Designing a minibinder for HspQ

The target is the heat shock protein HspQ from Motilimonas.

Target sequence: MTHCKFHMGQLVEHQVHGYRGVIYGVDAAFNLAEQQYQHLLSSGENIMQPWYLVMVDDSNKLAYIAESNLLESDDHEHIRHPMLAYVFAHFNGERYFLNESIH

Starting binder: MDARELVARIAAKARDLGIVEIVVRTSPRDPTRIEGIEVYVRDERAAERMRRYHESLGADPSLLTVYFPYLR

Predicted starting complex, target first:
Amino acid sequence: MTHCKFHMGQLVEHQVHGYRGVIYGVDAAFNLAEQQYQHLLSSGENIMQPWYLVMVDDSNKLAYIAESNLLESDDHEHIRHPMLAYVFAHFNGERYFLNESIH
Amino acid sequence: MDARELVARIAAKARDLGIVEIVVRTSPRDPTRIEGIEVYVRDERAAERMRRYHESLGADPSLLTVYFPYLR
Repeated sequence: MTHCKFHMGQLVEHQVHGYRGVIYGVDAAFNLAEQQYQHLLSSGENIMQPWYLVMVDDSNKLAYIAESNLLESDDHEHIRHPMLAYVFAHFNGERYFLNESIH
Repeated sequence: MDARELVARIAAKARDLGIVEIVVRTSPRDPTRIEGIEVYVRDERAAERMRRYHESLGADPSLLTVYFPYLR
């Protein structure tokens, strides 16, 4: 089992590109994002390291990024992304929380 | 091959291809539709491998752009 450094709703920064984002999926985690990741695994290939699905701040981009390229963000501003509200319901000033009304 | 399957195949080979990031641009009109795929690779050899893999899949060459990691 792969150790995951980051979690759902966590604010991150790309180590090379410098952009911020929010984790909305983890390929090694046993959570809702794993269901979305199942389409990527349908090719029969095994991914040997944690990769994260990230909503890129101030864009319509969704990034799939290896753990080694991410840092925890020290900038706690809101993420601006058109899909944000479909996944997250609440921001507490530090991280986002999943939409609990769908449960 | 559609764009979603292409992303899945690329992601599955990410380690072997030297990929450090995959960025999917979606349509403003429909966030579930993929308009483009940007692949960031470790070095020039990885870029050559990525382009050859994409070609071997027979996918639309205009869908995929290969970049090096840059400080910008």

Every structure and outcome here is a computed prediction, not a measurement.

Would V7E/R72M be predicted to disrupt the starting design's binding to the target?

Prediction: No, binding looks undisturbed. V7E puts an acid in the binder's first helix, and R72M removes a positive side chain from its tail. Neither version docks reliably, so contacts explain nothing, and the starting design remains the running best.

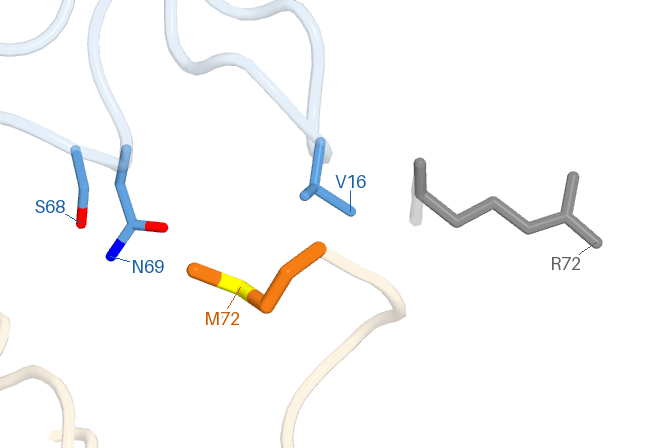
R72M with target V16, S68 and N69, the old binder overlaid on the new pose (old side chain gray, new orange, target residues blue). Dashes in these pictures mark polar contacts in a single prediction; a bond that most other predictions lack is treated as absent in the text.

True or false: compared with the running best, R25W/P69R changes predicted binding very little.

Prediction: True. The binder trades an arginine in its first strand for a bulky aromatic and gains one in its tail. Its placement stays uncertain, and neither change is kept.

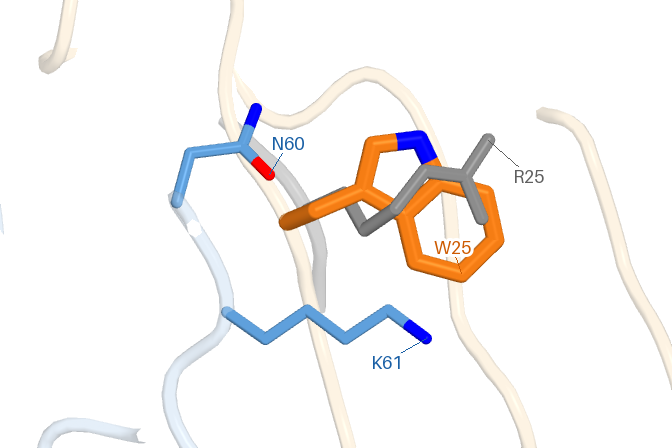
R25W with target N60 and K61, the old binder overlaid on the new pose.

If E21A went into the binder, would the modelled complex be more or less stable?

Prediction: Less stable, so E21 stays. Alanine strips a carboxylate from the first strand. That could cost polar interactions, though neither version is placed firmly enough to show any.

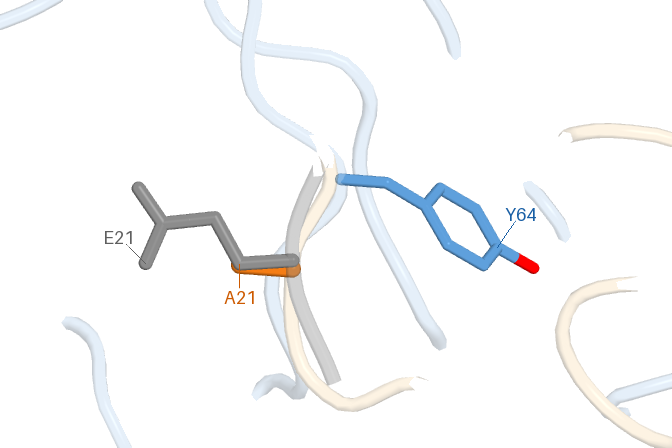
E21A with target Y64, the old binder overlaid on the new pose.

How does the R72K variant compare with the running best in predicted affinity?

Prediction: It matches the running best closely and is set aside. Lysine preserves the positive charge of the binder's last residue and makes no lasting contact with HspQ.

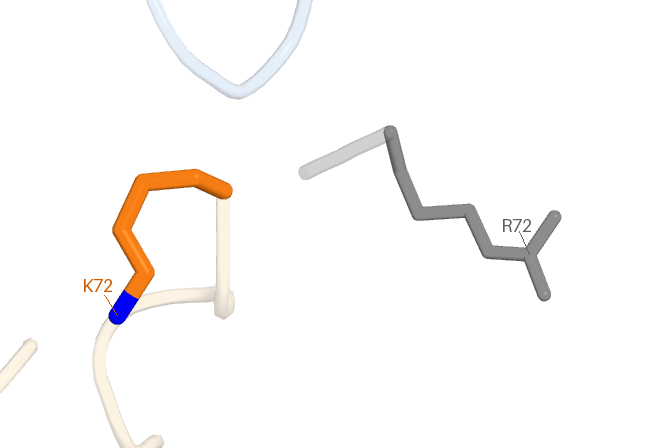
R72K, with the binders superimposed and no target residue close enough to draw.

Would P69R alone be expected to disrupt binding?

Prediction: Yes, binding is weakened, and the change is dropped. A flexible, charged residue replaces a rigid proline in the binder's tail. Since R25W/P69R is neutral, R25W may offset this cost, but there is no dependable binding geometry to support that inference.

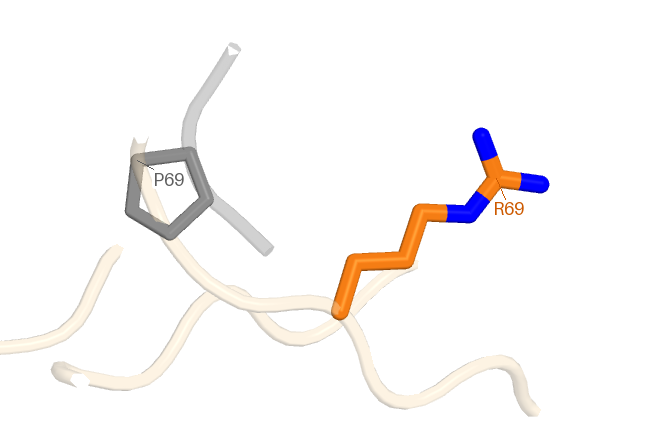
P69R, with the binders superimposed and no target residue in drawing range.

True or false: compared with the running best, P69Y changes predicted binding very little.

Prediction: False; binding deteriorates, and P69 stays. Both arginine and tyrosine fare worse as single changes, so proline's restraint on the binder's backbone may matter. The docking is too uncertain to offer an explanation.

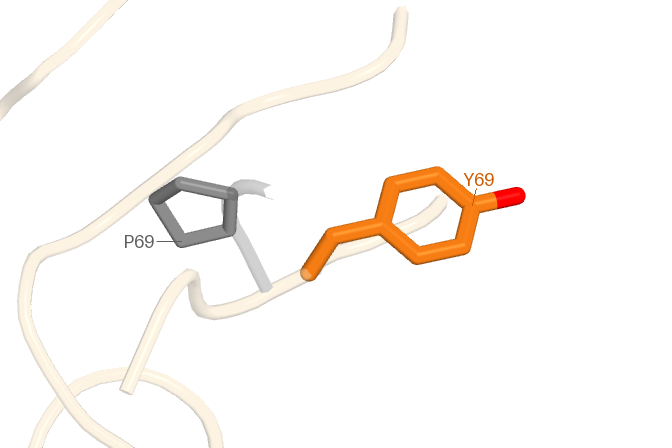
P69Y, with the binders superimposed and no target residue near enough to show.

If I22T went into the binder, would the modelled complex be more or less stable?

Prediction: Less stable, so I22 is retained. Threonine keeps the branching that suits the binder's first strand but is smaller and polar. Lost hydrophobic packing is a plausible cause, although neither version has a settled position on HspQ.

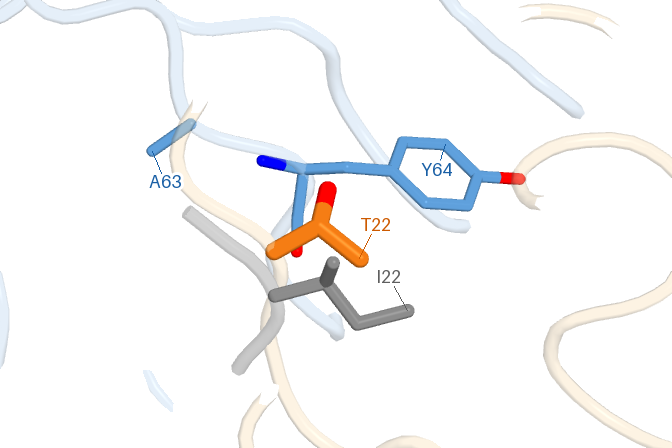
I22T with target A63 and Y64.

How does the L71I variant compare with the running best in predicted affinity?

Prediction: The two are closely matched, and L71 stays. The change only reshapes a hydrophobic side chain in the binder's tail, and the binding mode remains unresolved.

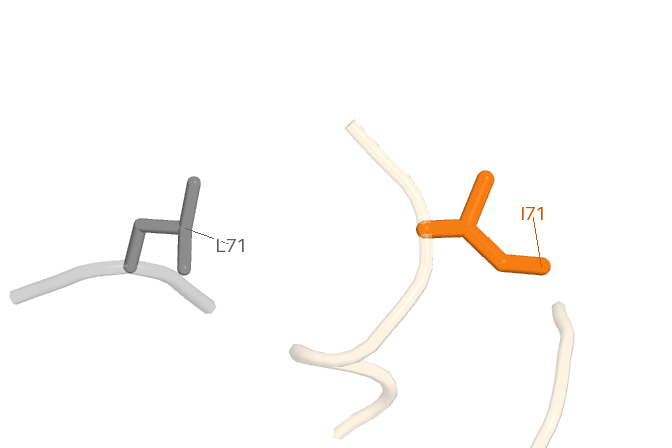
L71I, with the binders superimposed and no target residue close enough to draw.

Would A12Y be predicted to disrupt binding?

Prediction: No, binding looks undisturbed. The binder's first helix accepts a large aromatic ring here without finding a definite place on the target, and the change is not kept.

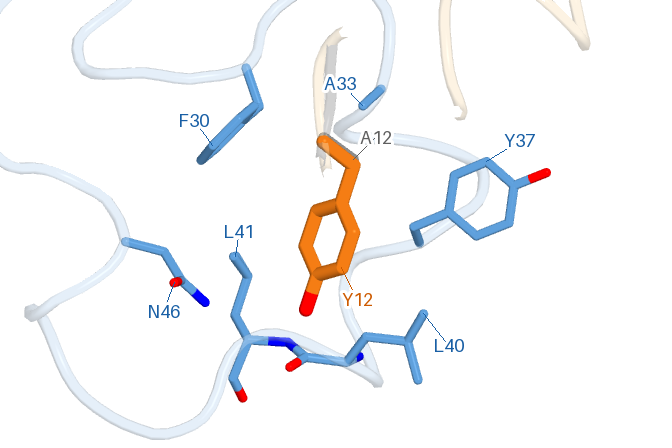
A12Y with target F30, A33, Y37, L40, L41 and N46, the old binder overlaid on the new pose.

True or false: compared with the running best, A11Y changes predicted binding very little.

Prediction: True. The same ring, one position earlier in the helix, leaves the docking just as doubtful. The binder keeps A11.

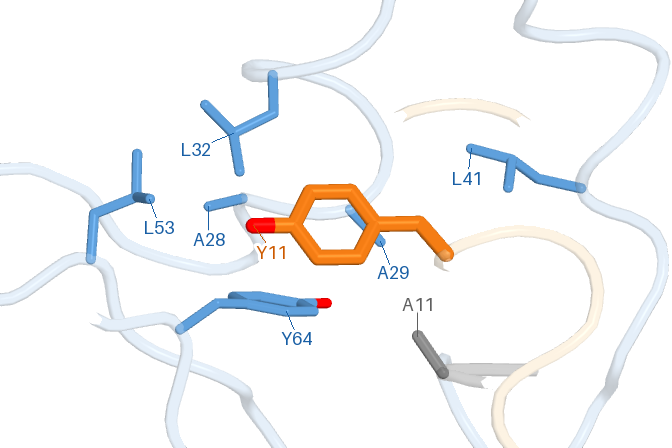
A11Y with target A28, A29, L32, L41, L53 and Y64.

If A12H went into the binder, would the modelled complex be more or less stable?

Prediction: About equally stable. The polar histidine ring on the first helix finds no consistent partner on HspQ. The starting design is still the running best.

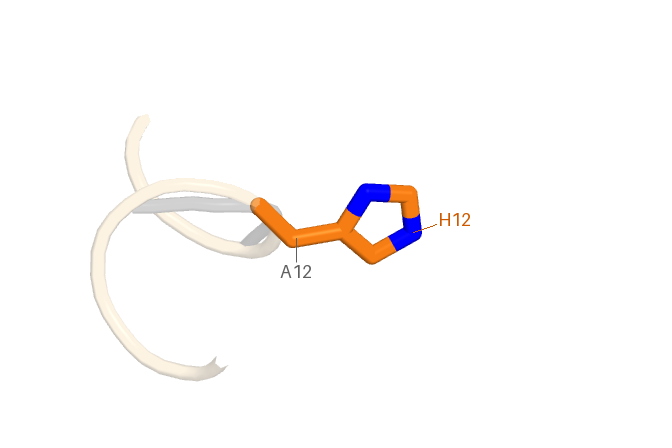
A12H, with the binders superimposed and no target residue in drawing range.

How does the E38N variant compare with the running best in predicted affinity?

Prediction: It falls short and is discarded. A shorter, neutral amide replaces an acid in the binder's second strand. The charge or reach may be useful, but neither model is reliable enough to identify a partner.

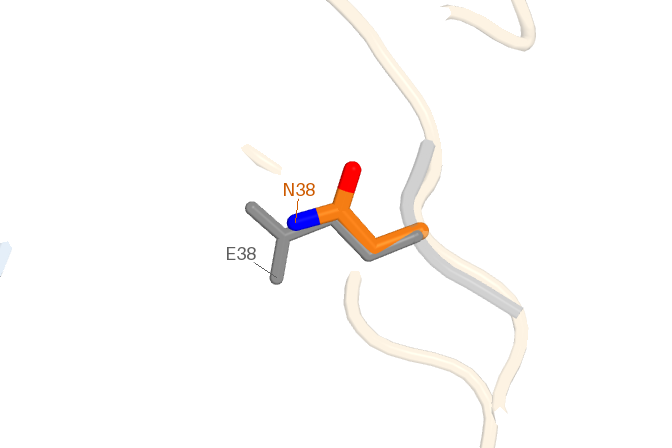
E38N, with the binders superimposed and no target residue near enough to show.

Would A14R be expected to disrupt binding?

Prediction: No, it greatly enhances binding, and this variant becomes the running best. With alanine at this first-helix position, the binder has no well-defined placement. With arginine it does, and R14 lies against target W51 and Y64. Arginine's long chain and flat, positive tip suit aromatic rings, so it probably supplies an anchor that a methyl group cannot.

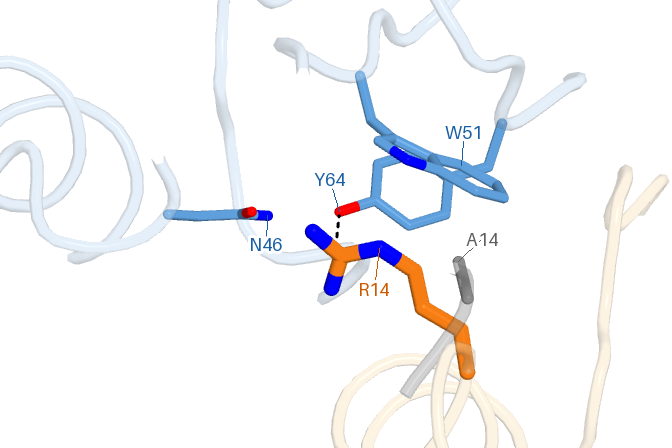
A14R with target N46, W51 and Y64.

True or false: added to the running best, R4W changes predicted binding very little.

Prediction: False; binding improves, and R4W is carried forward with A14R. Near the start of the first helix, the old arginine rests against target L32, whereas tryptophan meets target F30, N31, Y37 and L62. Covering this largely hydrophobic patch with a broad ring probably explains the gain.

Other contacts shift too. Binder D2 gains a hydrogen bond to target Y37, and binder E5 settles against the same tyrosine. The improvement comes despite binder D2 approaching the like-charged target E34 and binder A11 losing touch with target F30.

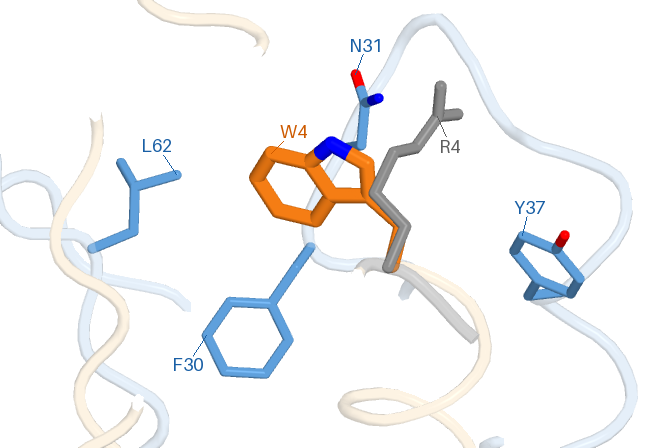
R4W with target F30, N31, Y37 and L62, the old binder overlaid on the new pose.

If V20L/T26I went into the running best, would the modelled complex be more or less stable?

Prediction: More stable, and both first-strand changes are kept. Binder V20 only grazes target W51, A66 and N69, and L20 likewise just brushes W51 and N69. Binder T26 hydrogen-bonds to the backbone of target N60. I26 preserves the backbone pairing and adds packing against target N60, L62 and M83. A branched, nonpolar side chain suits both a strand and those leucine and methionine neighbours, but neither change is tried alone, so the gain belongs to the pair.

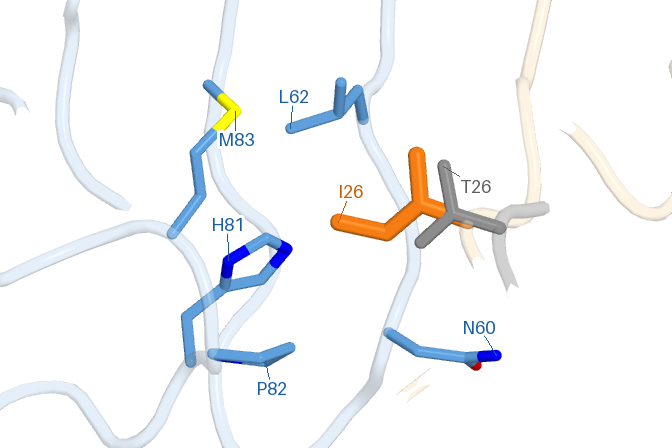
T26I with target N60, L62, H81, P82 and M83.

How does the R25S/P28R variant compare with the running best in predicted affinity?

Prediction: It is a close match and is not adopted. In the first strand, binder R25 lies along target K61, while the shorter serine only skims N60 and K61. In the following loop, binder P28 makes glancing contact with target N60 and P82, while arginine packs against N60. Binder R9 also loses its contact with target L40. The gains and losses may roughly cancel.

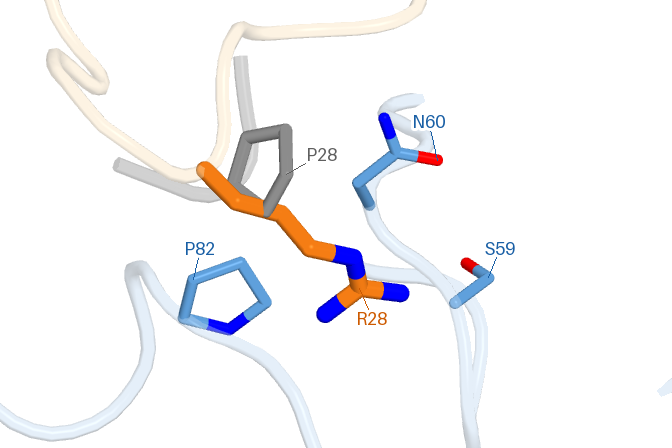
P28R with target S59, N60 and P82.

Would K13R be predicted to disrupt binding?

Prediction: No, binding looks undisturbed, and K13 stays. Neither lysine nor arginine at this first-helix position holds a persistent contact with HspQ, which probably explains why exchanging these positive residues matters so little.

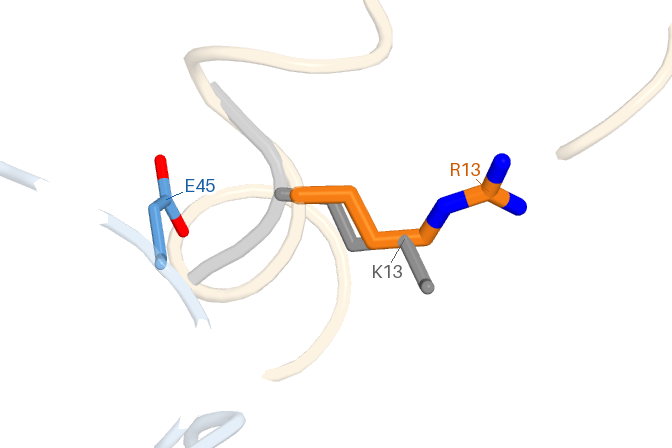
K13R with target E45.

The best design overall carries R4W/A14R/V20L/T26I. It is predicted to bind far better than the starting design, through a confidently modelled interface.

Final binder: MDAWELVARIAAKRRDLGILEIVVRISPRDPTRIEGIEVYVRDERAAERMRRYHESLGADPSLLTVYFPYLR

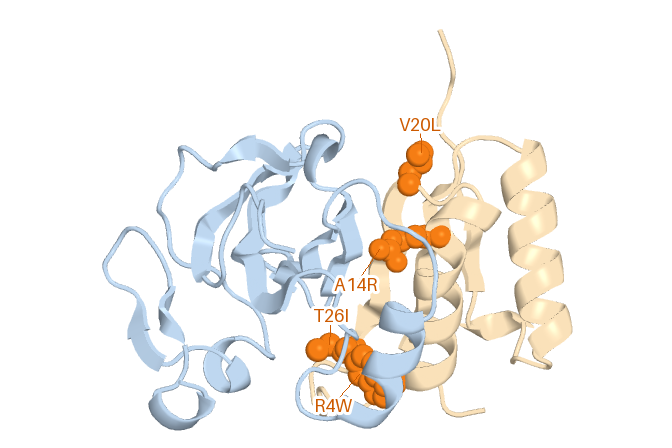
The whole final complex, with the target pale blue, the binder pale orange and the side chains that differ from the start as orange spheres.

What do the predictions favor in a binder for HspQ?

They favor a helix with large side chains that reach the target's aromatic residues. Arginine at binder position 14 brings the largest predicted gain. In the final model it packs against target I47, W51 and Y64 and forms a salt bridge with D27. Tryptophan at position 4 covers target F30, N31, Y37 and L62. Around these anchors, binder D2 and E5 engage target Y37, while binder V7, R9, A11 and A12 meet target F30, L40, Y64 and L41, respectively.

They also favor a strand that pairs with the target's own. Binder I22, V24 and I26 form backbone hydrogen bonds with target Y64, L62 and N60, respectively. Branched hydrophobic side chains suit these positions, together covering target F30, L62, Y64 and M83, although the benefit of I26 is seen only alongside L20. Just past the strand, binder P31 rests against target M83 and Y86.

Acids are favored at binder positions 21 and 38. In the final model, E21 hydrogen-bonds to target H14 and Y19, and E38 forms a salt bridge with target K61. These contacts may explain why E21A and E38N fare worse, though both are tried before the binder has a reliable placement.

The predictions argue against removing those acids, putting a small polar residue at binder position 22, or replacing binder P69 on its own, a penalty the contacts leave unexplained. They show little to gain from conservative swaps at binder positions 13, 71 and 72.